# Shaping a minibinder for 2-phosphoglycerate kinase

The starting design is a helical minibinder of 94 residues that rests its first three helices against 2-phosphoglycerate kinase from unclassified Candidatus Altiarchaeales. All structures and binding outcomes here are computer predictions, not measurements.

Target sequence: MKKKPLIILLGGSSGVGTSTVSVELSKKLDITHVVETDYIREVLRGIIEDRYSPILHRSSYNAYEALPGYEWLSKYMKFDKLVLTGFVHHISMISPAVGQIIERAVDDVNNLIIEGVHWCDDIPLQKFKNRADIHEFILSVDEEIHKGRFLKRAMEKKRGEKHLGYFDEIRITHDYLVTRAKKKNIPVIDTNRSVDDIVRDLIKYINRSPEK

Starting binder: NEIKEVIIKLWAVVGEKIVKEMGNSEKKKELVKKAEKEAKKEAKKIKNASTKDKIIFGKFQYKLIRSFSFMFEDDDDQDFDALLKKLKKLIKKL

Binder helices 1 and 2 cover the target's Pro68, Trp72, Tyr76 and Met77. Helix 3 runs from target Tyr52 past Met93 and His89 to Thr85, mixing hydrophobic packing with polar contacts. Each mutant carries substitutions in the binder and is compared with the baseline, the best design so far.

## 1. I18L, E38D, L64E

Binder Ile18 touches target Met77, and binder Leu64 lies against target Pro68 and His89. Binder Glu38 meets target Pro68 and hydrogen-bonds to the neighbouring Gly69 backbone.

The mutant is a poorer predicted binder and is dropped. It has no reliable pose to inspect. Placing a charge where leucine packs may be costly, but the three effects cannot be separated.

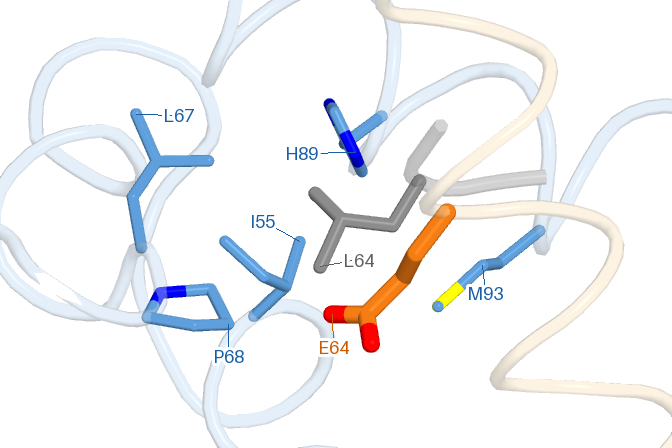
L64E, with the old side chain gray, the new one orange, and target residues including Pro68 and His89 blue. These views use one predicted model apiece and draw its polar contacts as dashes; only those that persist from model to model count as bonds in the text.

## 2. I18M, F60V, F68S

Binder Ile18 changes again, along with two aromatics: Phe60, against target Ile48, Tyr52, Ser53 and Met93, and Phe68, against target Leu67, Leu73, Met77 and Thr85.

The modelled interface deteriorates sharply, so the baseline stands. The binder cannot be placed with confidence, plausibly because losing both rings removes too much hydrophobic surface.

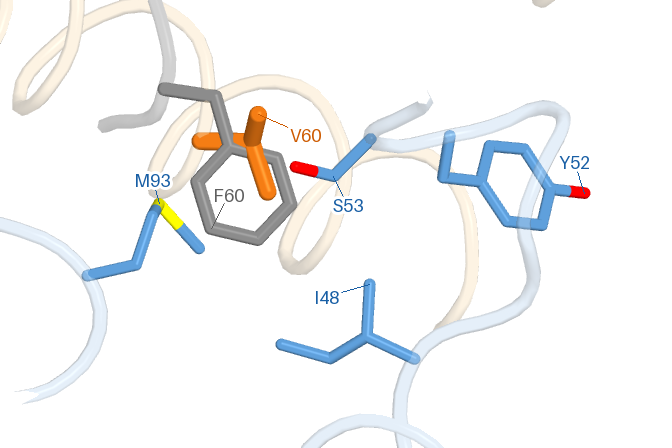
F60V beside target Ile48, Tyr52, Ser53 and Met93.

## 3. K63V

Binder Lys63 hydrogen-bonds to the backbone of target Ser92 and leans on the adjacent Met93.

This substitution alone is predicted to destabilize the complex greatly and is rejected. No dependable pose emerges. Valine is short, lacks a side-chain donor and suits helices less well, any of which could matter.

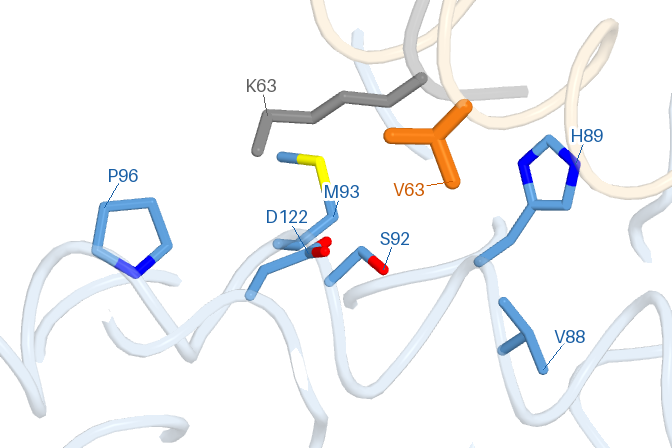
K63V near target His89, Ser92 and Met93.

## 4. E21L

Binder Glu21, on helix 1, forms a salt bridge with target Lys81.

Predicted binding is essentially unchanged, and the baseline stays. The leucine finds no lasting partner, which suggests the bridge contributes little, as is common for charge pairs near water.

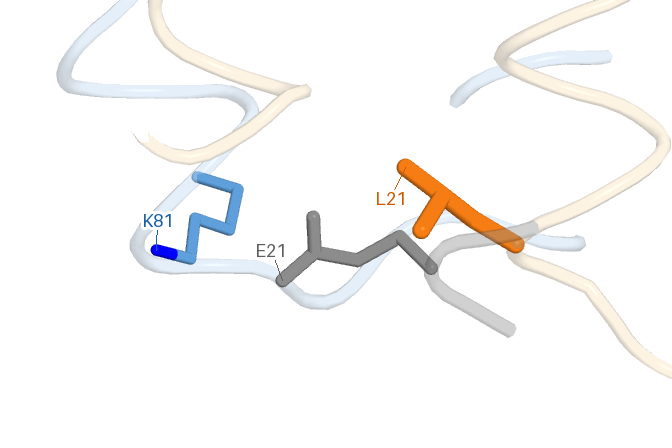
E21L with target Lys81.

## 5. R66V

On helix 3, binder Arg66 pairs with target Asp122.

The substitution is expected to hurt and is not kept. The pose is uncertain, but valine cannot form a salt bridge, so this charge pair may matter more than the previous one.

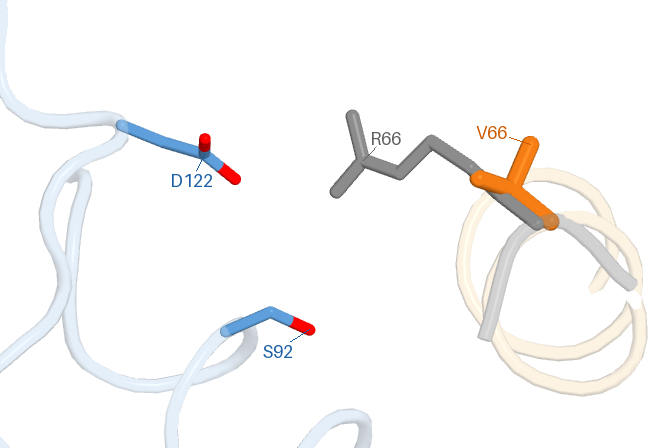
R66V with target Ser92 and Asp122.

## 6. M22Q

Binder Met22, on helix 1, rests against target Tyr76.

The modelled interface improves, and M22Q enters the baseline. Glutamine keeps that packing and adds a hydrogen bond to the tyrosine's backbone. Similar reach with a polar tip probably explains the gain.

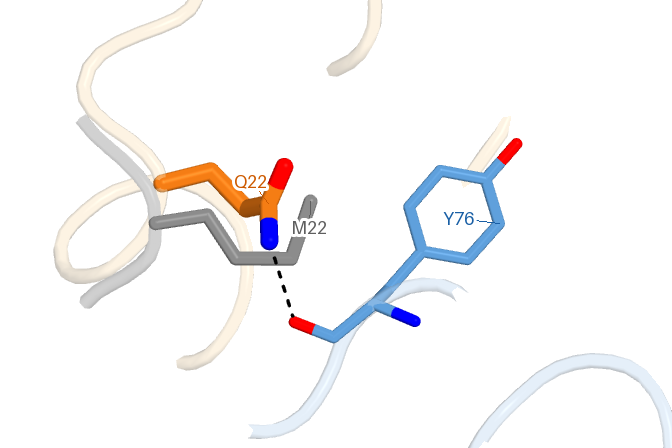
M22Q beside target Tyr76.

## 7. K27L, E38T

Both positions lie on binder helix 2. Lys27 touches target Tyr76, while binder Glu38 contacts the target's Pro68–Gly69 loop and bonds to its backbone.

This mutant is a far better predicted binder and becomes the baseline. The leucine stays on target Tyr76, and the threonine keeps target Pro68 while hydrogen-bonding to target Trp72, which binder Ile18 now also reaches. A closer fit around these aromatics is a likely reason, though neither substitution can be credited alone.

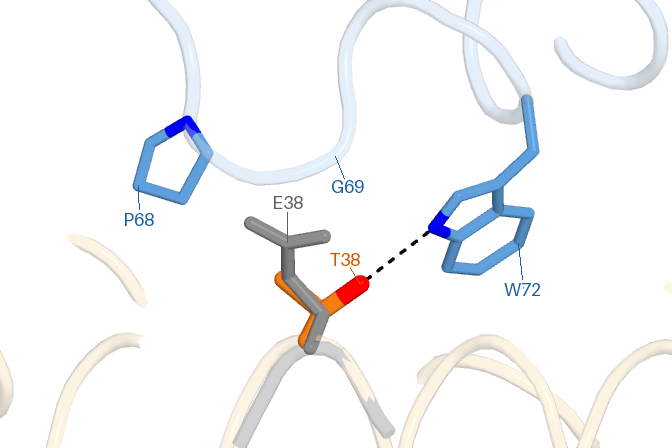
E38T with target Pro68, Gly69 and Trp72.

## 8. A35G

Binder Ala35, on helix 2, sets its methyl group against target Trp72.

The prediction hardly moves, and alanine is retained. Glycine only grazes the ring, but binder Trp11 now meets it, perhaps compensating.

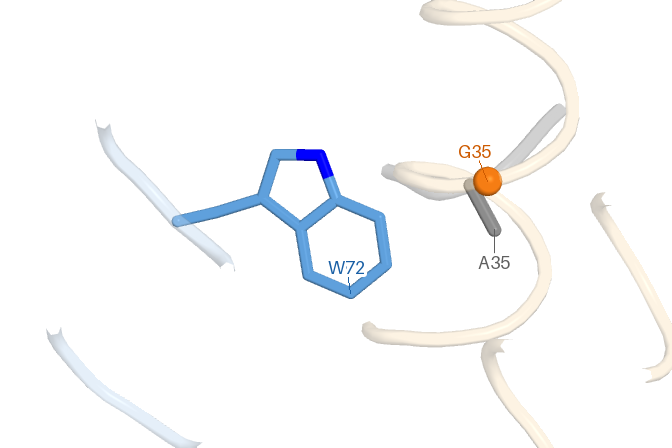
A35G beside target Trp72.

## 9. Q22W, K34F

Binder Gln22 bonds to the backbone of target Tyr76, and binder Lys34 lies along target Trp72.

The pair is predicted to destabilize the complex severely and is discarded. The tryptophan contacts target Met77, Lys78 and Lys81, and the phenylalanine contacts target Gly69, Trp72 and Leu73. However, the glutamine's hydrogen bond disappears, as do binder Glu21's salt bridge and binder Ala35's packing. The bulky rings may displace a better arrangement.

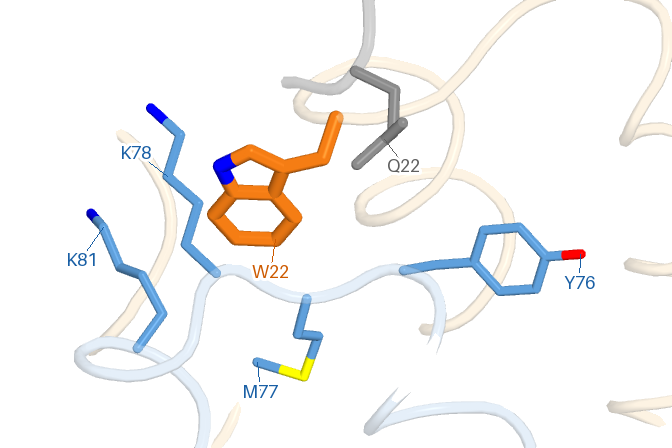
Q22W among target Tyr76, Met77, Lys78 and Lys81.

## 10. L31A, E42N, F60Y

Binder Leu31 covers target Trp72 and Tyr76, binder Glu42 touches target Pro68, and binder Phe60 occupies the patch around target Tyr52 and Met93.

The result is a poorer predicted binder, leaving the baseline in place. Tyrosine keeps phenylalanine's partners, whereas alanine and asparagine scarcely reach the target. Thinner packing along helix 2 may be responsible, although the added hydroxyl could also cost something.

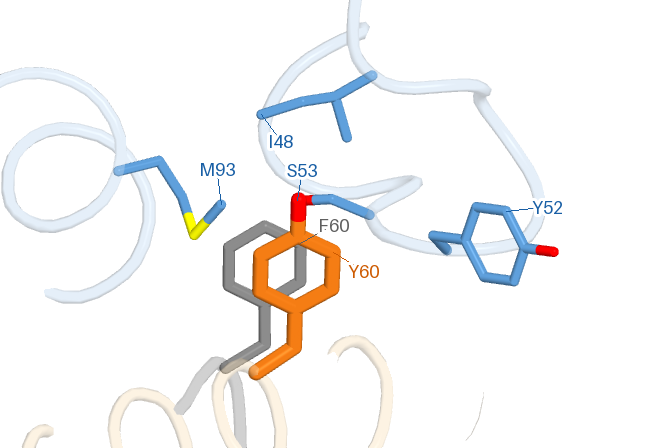
F60Y with target Ile48, Tyr52, Ser53 and Met93.

## 11. E21Y, K63W, L64S

Binder Glu21 pairs with target Lys81. The binder's Lys63 bonds to target Ser92, and its Leu64 touches target Pro68 and His89.

Together these substitutions are expected to hurt badly, and none is kept. Tyrosine makes no stable contact, tryptophan meets target His89 and Ser92 without the hydrogen bond, and serine only brushes the surface. Since E21L is tolerated, the helix 3 changes are the likelier cause.

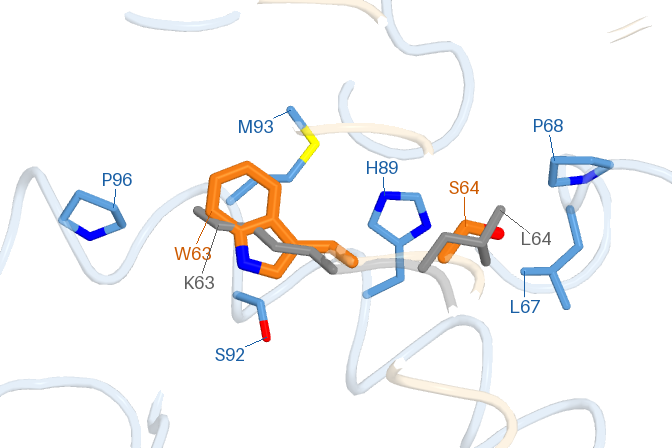
K63W and L64S near target Pro68, His89, Ser92 and Met93.

## 12. K54I, S67T

Binder Lys54 has no consistent target partner. Binder Ser67 sits against target Val88 and His89, bonding to the latter's backbone.

The modelled interface holds about level, so the baseline is unchanged. Isoleucine also stays unengaged. Threonine adds contact with target Thr85 but loses the hydrogen bond, possibly an even trade.

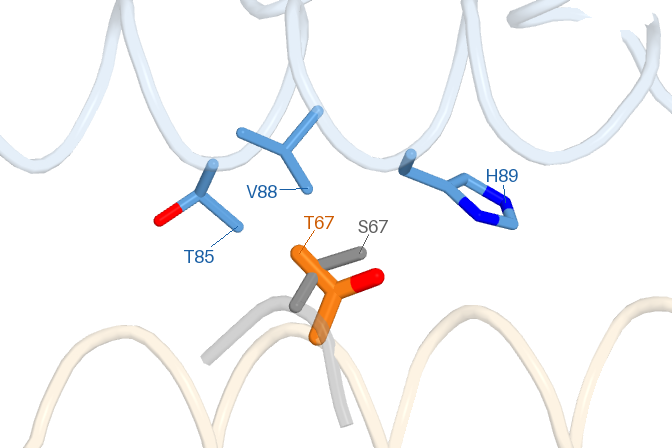
S67T with target Thr85, Val88 and His89.

## 13. F70I

Binder Phe70, late in helix 3, touches target Val88.

Predicted binding stays much the same, and the substitution is not adopted. Isoleucine merely skims target Val88 and Tyr176, suggesting that the ring here is dispensable.

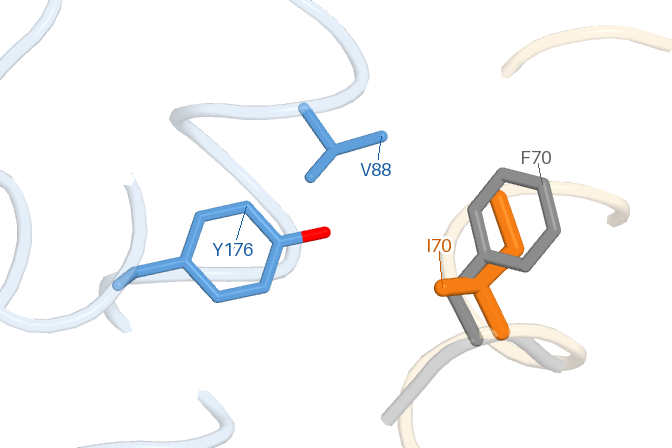
F70I with target Val88 and Tyr176.

## 14. I18Y, K63Q

Binder Ile18 now nestles among target Trp72, Tyr76 and Met77, while binder Lys63 touches and bonds to target Ser92.

The modelled interface deteriorates greatly, and the mutant is set aside. Tyrosine contacts target Leu73 and Met77, leaving both aromatics. Glutamine keeps the backbone bond but not the packing, and binder Glu30 and Ser67 lose their hydrogen bonds. Either tyrosine's bulk or the loss of lysine's charge and reach could be responsible.

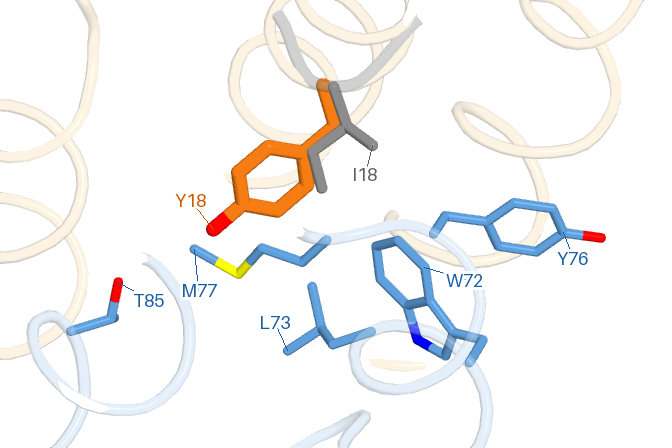
I18Y among target Trp72, Leu73, Tyr76 and Met77.

## 15. F60I

Binder Phe60 still contacts target Ile48, Tyr52, Ser53 and Met93.

The substitution is predicted to stabilize the complex and joins the baseline. Isoleucine keeps all those partners except Ile48, and binder Lys45 gains a hydrogen bond to the backbone of target Arg51. A smaller hydrophobe may let this region settle better. This also hints that mutant 2 suffers from more than losing this ring.

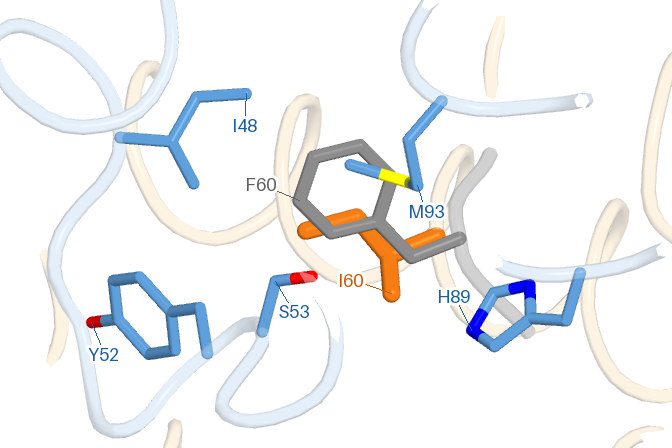
F60I near target Ile48, Tyr52, Ser53 and Met93.

## 16. E21D, F70L, K86E

Binder Glu21 pairs with target Lys81, and binder Phe70 touches target Val88. Binder Lys86, on helix 4, makes no regular contact.

The mutant is a better predicted binder and is carried forward. Aspartate preserves the salt bridge, leucine lightly brushes target Val88, Tyr176 and Arg180, and the new glutamate stays unengaged. Nearby packing shifts, but the contacts do not clearly explain the gain or single out a substitution.

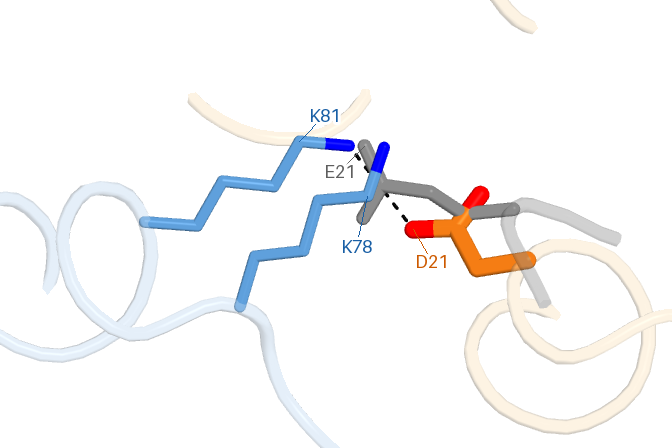
E21D with target Lys78 and Lys81.

## The final design and what the target wants

Mutant 16 is the best overall and a far better predicted binder than the start. It carries E21D, M22Q, K27L, E38T, F60I, F70L and K86E, and its interface is modelled with confidence.

Final binder: NEIKEVIIKLWAVVGEKIVKDQGNSELKKELVKKAEKTAKKEAKKIKNASTKDKIIFGKIQYKLIRSFSLMFEDDDDQDFDALLKELKKLIKKL

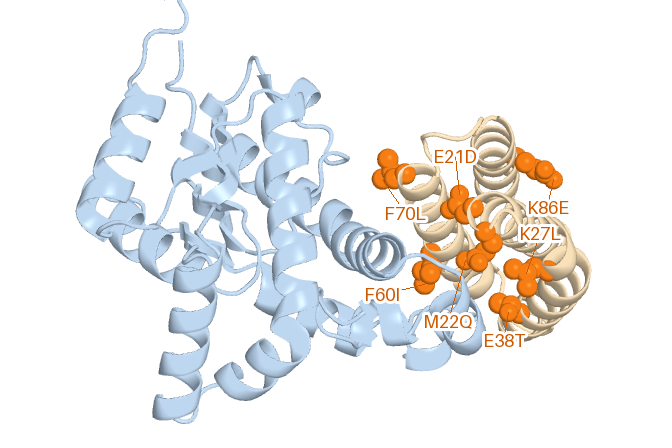
The final complex, with the target pale blue, the binder pale orange and the substituted side chains as orange spheres.

Around target Trp72 and Tyr76, the predictions favor aliphatic side chains at binder positions 18, 27 and 31, with neutral hydrogen-bonding residues alongside: glutamine at 22 and threonine at 38. The evidence for 27 and 38 is joint, and 18 and 31 are never varied alone.

On binder helix 3, they favor isoleucine at 60, lysine at 63 to reach the backbone of target Ser92, and arginine at 66 facing target Asp121 and Asp122. Combined mutants also support keeping hydrophobic residues at 64 and 68. Binder positions 21, 35, 54, 67 and 70 appear more forgiving.

The predictions argue against valine at 63 or 66. Less directly, they disfavor polar residues at 64 and 68, trimmed side chains at 31 and 42, and large rings at 18, 22, 34 or 63, even where those rings make new contacts.